Mutating a minibinder against mouse sulfite oxidase

The target was the cytochrome b5 heme-binding domain of mouse mitochondrial sulfite oxidase.

Target sequence: PRMYSKEDVRSHNNPKTGVWVTLGSEVFDVTKFVDLHPGGPSKLMLAAGGPLEPFWALYAVHNQPHVRELLAEYKIGELN

Starting binder: MTRKEKEIRLAEVGKKIAKRHGADMFEGKLEDVLKNPDKMLSNPDDIMELLAIGLAVVYNYEDDAKSEEDKKDMKELKKLLEELQ

In silico complex, binder last:
Amino acid sequence: PRMYSKEDVRSHNNPKTGVWVTLGSEVFDVTKFVDLHPGGPSKLMLAAGGPLEPFWALYAVHNQPHVRELLAEYKIGELN
Amino acid sequence: MTRKEKEIRLAEVGKKIAKRHGADMFEGKLEDVLKNPDKMLSNPDDIMELLAIGLAVVYNYEDDAKSEEDKKDMKELKKLLEELQ
Repeated sequence: PRMYSKEDVRSHNNPKTGVWVTLGSEVFDVTKFVDLHPGGPSKLMLAAGGPLEPFWALYAVHNQPHVRELLAEYKIGELN
Repeated sequence: MTRKEKEIRLAEVGKKIAKRHGADMFEGKLEDVLKNPDKMLSNPDDIMELLAIGLAVVYNYEDDAKSEEDKKDMKELKKLLEELQ
């Protein structure tokens, strides 16, 4: 898999550079999903350039299997 | 400390950490809370967002805390998050 640094992910925190997030060691480019996010673009942007875990910890709806399957479509690599 | 006081302290400590690490979006959102806590902490969704931002600051910057001041602030943020959840 392609390997990214934490700083690579942090620099992708807006639609111009791209919106990347992590879950565990996996990195996802969710730029095209921002406007499709059921909770709205502004909520997804809280995770932009960083980890999804805070949101998984607070919002149980993300534990549904189809959310994992949807997220997998955006995977671009893994963290070092 | 009351629950409200802990929420305000979380925003204070979180902002301090965010500023130190150049995390402009988190710093801005936490500053907005501190400018008007009664408005910004008046409903459960806003409090949940505060907790989410606090957790995100921990996840993003816990491993970057190198000075004694950074480590102390991060420890306090984690304690507040534990107490408010």

Every structure and binding outcome described here was computed, and none was measured.

Round 1. Our calculations indicated that M48K was roughly neutral toward complex formation. Met48, in the binder's third helix, had rested against target Leu58 and Tyr59. Lysine, a hydrocarbon stem with a charged tip, still leaned on target Tyr59 and hydrogen-bonded to the backbone of Leu58. Elsewhere, gains such as a salt bridge from binder Asp63 to target Lys6 came with losses, including the contact of binder Met25 with target Leu46. The starting design remained the parent, the best design so far and the base for the next mutation.

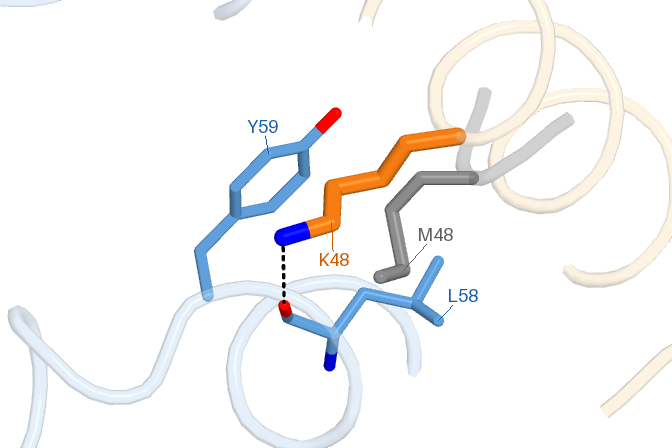
M48K beside target Leu58 and Tyr59, with the old side chain in gray, the new one in orange and target residues in blue. The close-ups each come from a single predicted structure, whose polar contacts are dashed; the description keeps to bonds found in a majority of the models.

Round 2. As far as binding the target went, D64E was predicted to be neutral. Binder Asp64, in helix 3, formed a salt bridge with target Arg10, and the longer glutamate made the same pairing, so the extra reach apparently added little. The backbone of binder Asn60 lost its hydrogen bond to target Lys6. The mutation was not kept.

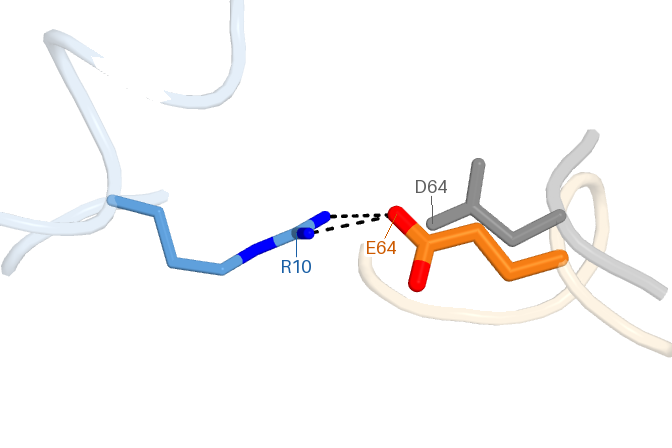
D64E shown with target Arg10.

Round 3. With G28N and M48K together, the binder was expected to bind about as strongly as the parent. Binder position 28, in helix 2, made no lasting contact with the target as either glycine or asparagine. Binder Lys48 preserved methionine's contact with target Tyr59 but not the one with Leu58. Neither mutation was carried forward from this round.

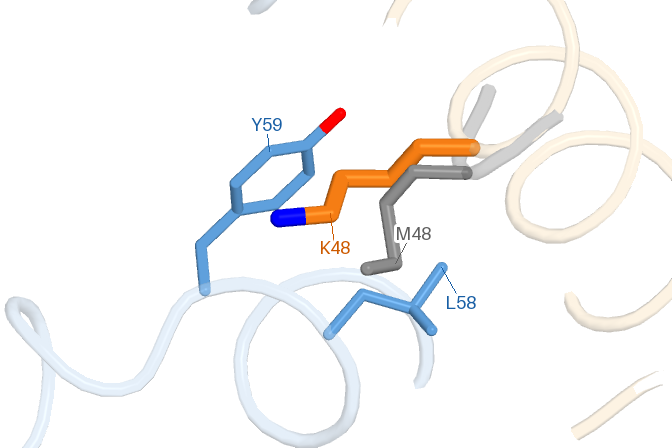
M48K shown with target Leu58 and Tyr59.

Round 4. Our calculations indicated that E49L with N60Y, both in helix 3, strongly disfavored complex formation. In the parent, Glu49 paired with the charge of target Lys43 and lay against Leu46, while the backbone of binder Asn60 hydrogen-bonded to target Lys6 and Arg10. The mutant could not be placed reliably on the target, so its contacts were unknown. Losing the salt bridge or introducing a bulky ring could have done the damage, but the two effects could not be separated. The parent was retained.

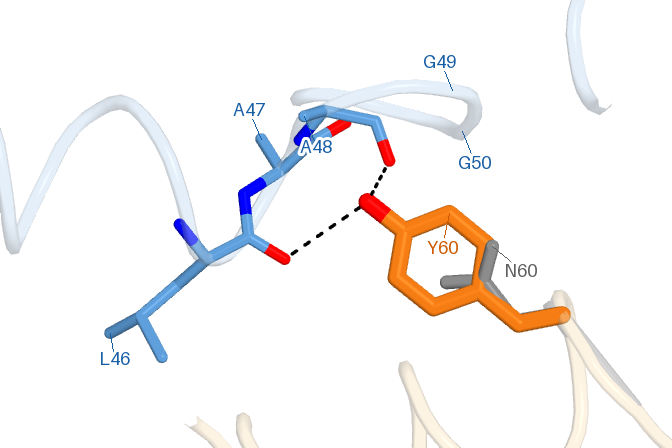
N60Y near target Leu46, Ala47, Ala48, Gly49 and Gly50, with the parent superimposed on the mutant's pose.

Round 5. For binding, L55F was modelled as neutral. Binder Leu55, in helix 3, sat against target Pro54 and Leu58, whereas phenylalanine only grazed Pro54. Other contacts shifted both ways: binder Ala56 reached target Phe55, for example, while binder Tyr59 gained a hydrogen bond to target Glu53 and left Pro54. These changes may have cancelled out, and leucine stayed.

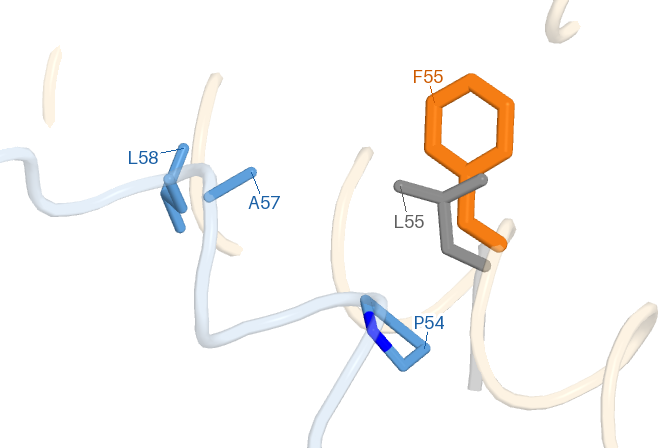
L55F shown with target Pro54, Ala57 and Leu58.

Round 6. With L51T, the prediction was that the binder would probably bind less strongly. Binder Leu51, in helix 3, only brushed target Leu58, and the mutant gave no dependable model of the complex. So light a contact did not explain the result, although threonine's weaker tendency to form helices might have contributed. The mutation was dropped.

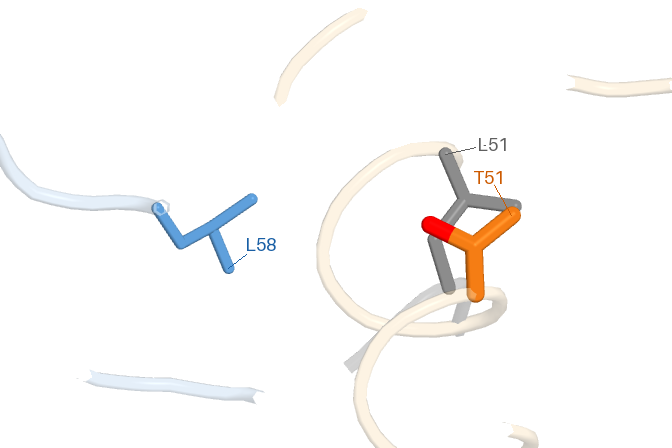
L51T shown with target Leu58.

Round 7. The calculations showed K29V with A56M disfavoring complex formation. Binder Lys29, in helix 2, had lain against target Leu46, and binder Ala56, in helix 3, had just reached target Pro54. The mutant's position on the target was uncertain. Valine may have been too short to cover Leu46, or methionine too large for the space around alanine, but neither was tested alone. Both were discarded.

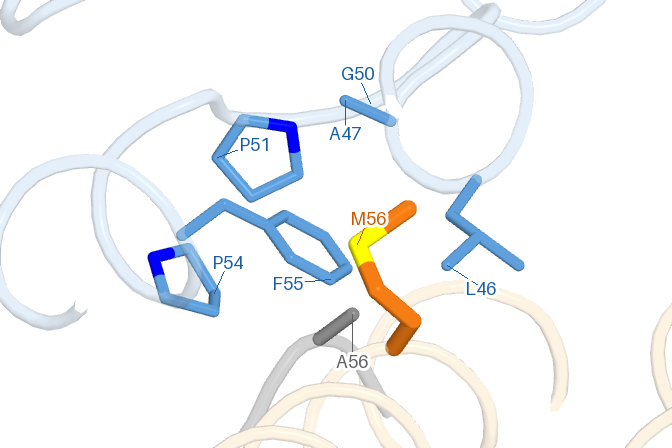
A56M shown with target Leu46, Ala47, Gly50, Pro51, Pro54 and Phe55.

Round 8. As far as binding went, A52Y was predicted to be detrimental. Binder Ala52, in helix 3, set its methyl group against target Phe55. With tyrosine there, no trustworthy arrangement of the complex emerged. One plausible reading was that a large, rigid ring with a polar hydroxyl fitted poorly on this hydrophobic surface. The parent was unchanged.

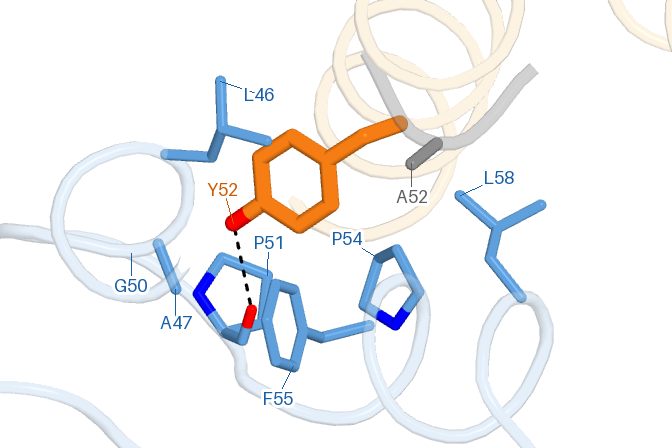
A52Y among target residues including Leu46, Pro54, Phe55 and Leu58.

Round 9. With A52L, the binder was expected to bind more strongly. Where alanine had touched only target Phe55, leucine also reached target Leu46, Pro54 and Leu58. Together with the tyrosine result, this suggested a hydrophobic hollow that alanine underfilled and that suited a branched aliphatic side chain better than a phenol ring. The A52L design became the parent.

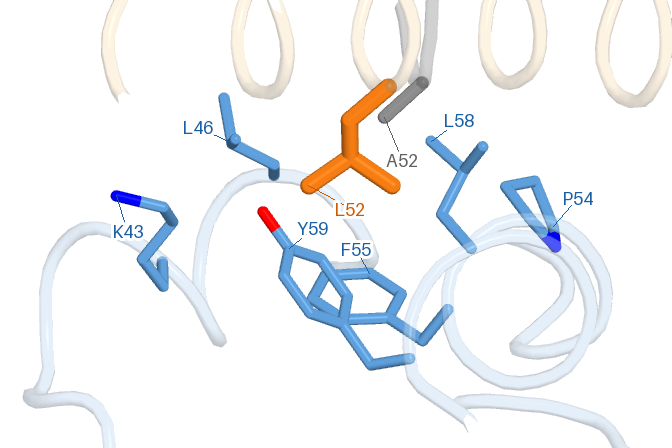
A52L shown with target Lys43, Leu46, Pro54, Phe55, Leu58 and Tyr59.

Round 10. Our calculations indicated that N60R favored complex formation. In this parent, Asn60 of helix 3 engaged the target only through a hydrogen bond from its own backbone to target Arg10. Arginine kept that bond, added hydrogen bonds to the backbone of target Leu46, Ala47 and Ala48, and lay against target Pro51, which binder Tyr59 no longer touched. A target helix gave way to a loop here, and helix ends often expose carbonyl oxygens, likely partners for arginine's long, positively charged side chain. N60R was carried forward.

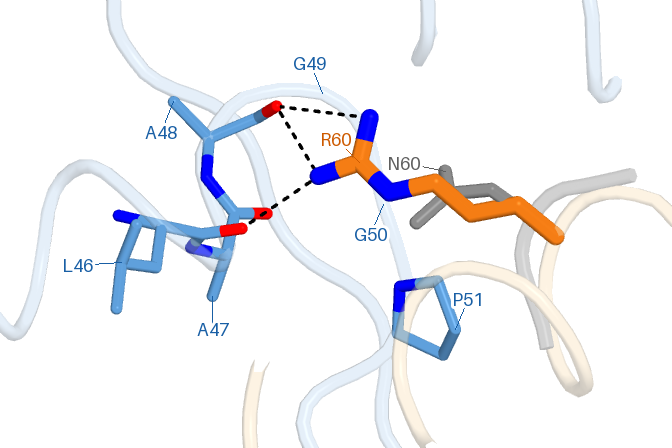
N60R shown with the target stretch from Leu46 to Pro51.

Round 11. In terms of binding, E49D was computed to be neutral. The shorter aspartate in helix 3 preserved both glutamate's salt bridge to target Lys43 and its contact with Leu46. Binder Asp45 also paired with target Lys43, but among other shifts, binder Asp64 lost its salt bridge to target Arg10. Either acid seemed to serve at position 49, and the parent kept glutamate.

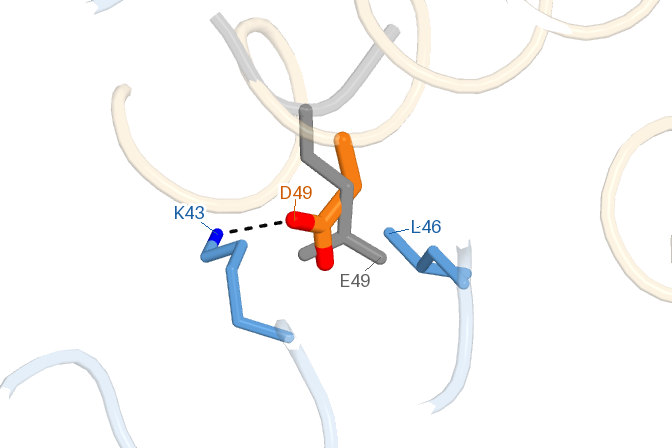
E49D shown with target Lys43 and Leu46.

Round 12. Given D32N and M48K, the binder was predicted to bind slightly more strongly. Binder position 32, in helix 2, had no persistent target contact before or after. Binder Lys48 retained methionine's packing against target Leu58 and Tyr59 and added a hydrogen bond to the Leu58 backbone, while the backbone of binder Arg60 gained one to target Lys6. M48K had been neutral on an earlier parent and D32N was never tried alone, so the small gain could not be assigned to either. Both entered the parent.

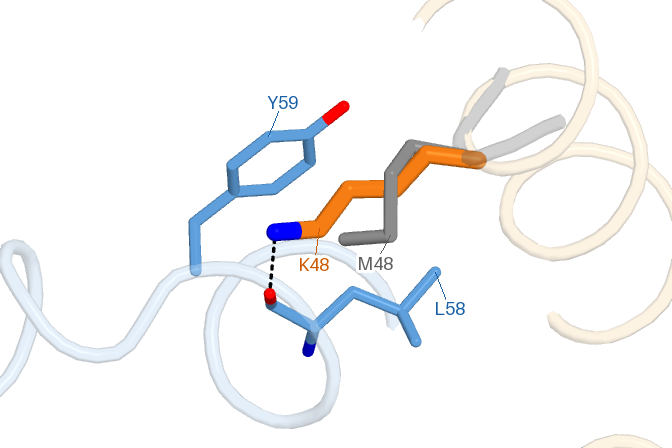
M48K alongside target Leu58 and Tyr59.

Round 13. Our calculations indicated that M25L favored complex formation. At this helix 2 position, methionine and leucine both rested on target Leu46, but with leucine, binder Phe26 and Ile53 closed onto Leu46 as well. The branched, less flexible side chain may have helped helices 2 and 3 settle together around that target residue. M25L was kept.

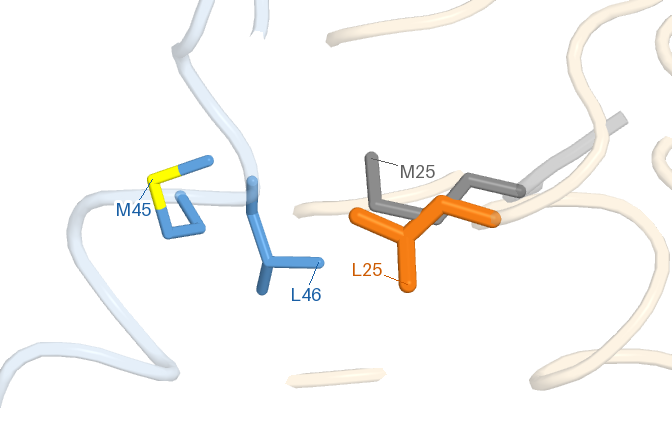
M25L shown with target Met45 and Leu46.

Round 14. As far as binding went, D45E was predicted to be neutral. Binder Asp45, in helix 3, had no stable partner on the target in this parent, whereas glutamate formed a salt bridge with target Lys43 and a hydrogen bond with target Tyr59. Among the changes elsewhere, binder Leu51 and Ile53 lost touch with target Leu58 and Leu46, respectively. The new polar contacts may have merely offset the lost packing, and the mutation was not adopted.

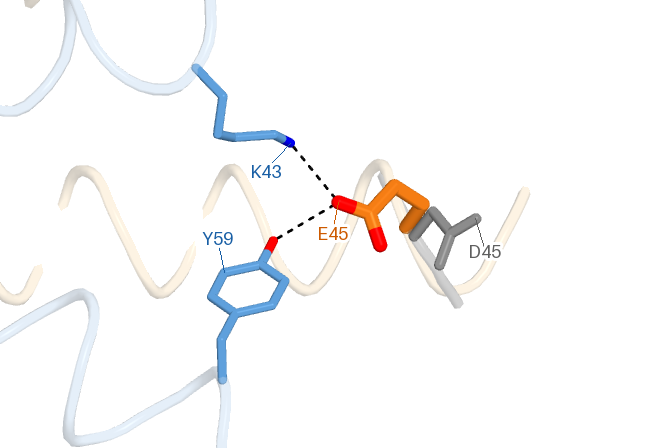
D45E shown with target Lys43 and Tyr59.

The best design was the one from round 13, carrying M25L, D32N, M48K, A52L and N60R. It was predicted to bind far better than the starting design, and its interface was modelled with confidence.

Final binder: MTRKEKEIRLAEVGKKIAKRHGADLFEGKLENVLKNPDKMLSNPDDIKELLLIGLAVVYRYEDDAKSEEDKKDMKELKKLLEELQ

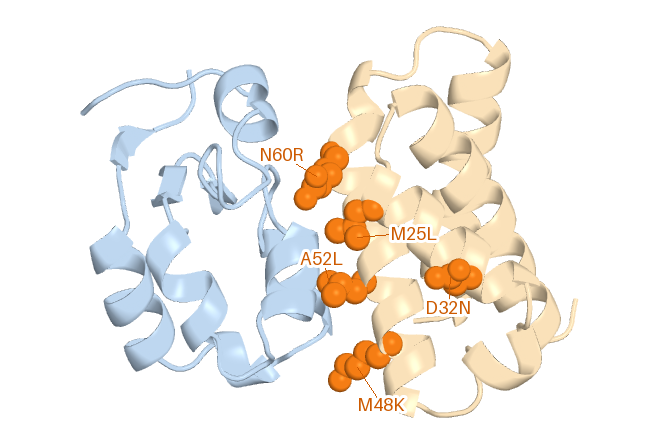
The final complex, with the target in pale blue, the binder in pale orange and side chains that differ from the start as orange spheres.

Overall, the predictions favored a hydrophobic center with polar anchors around it. Leucine at binder position 52 filled in against target Pro54, Phe55 and Leu58, flanked by binder Leu51, Leu55 and Tyr59, while binder Leu25, Phe26, Lys29 and Ile53 gathered around target Leu46. Arginine was favored at binder position 60, where it bonded to the target backbone from Leu46 to Ala48. Either acid served at binder positions 49 and 64, opposite target Lys43 and Arg10, and either methionine or lysine served at position 48. The predictions argued against tyrosine at binder position 52, probably against threonine at 51, and against the pairs E49L with N60Y and K29V with A56M. They gave no reward for extra salt bridges that came at the expense of other contacts.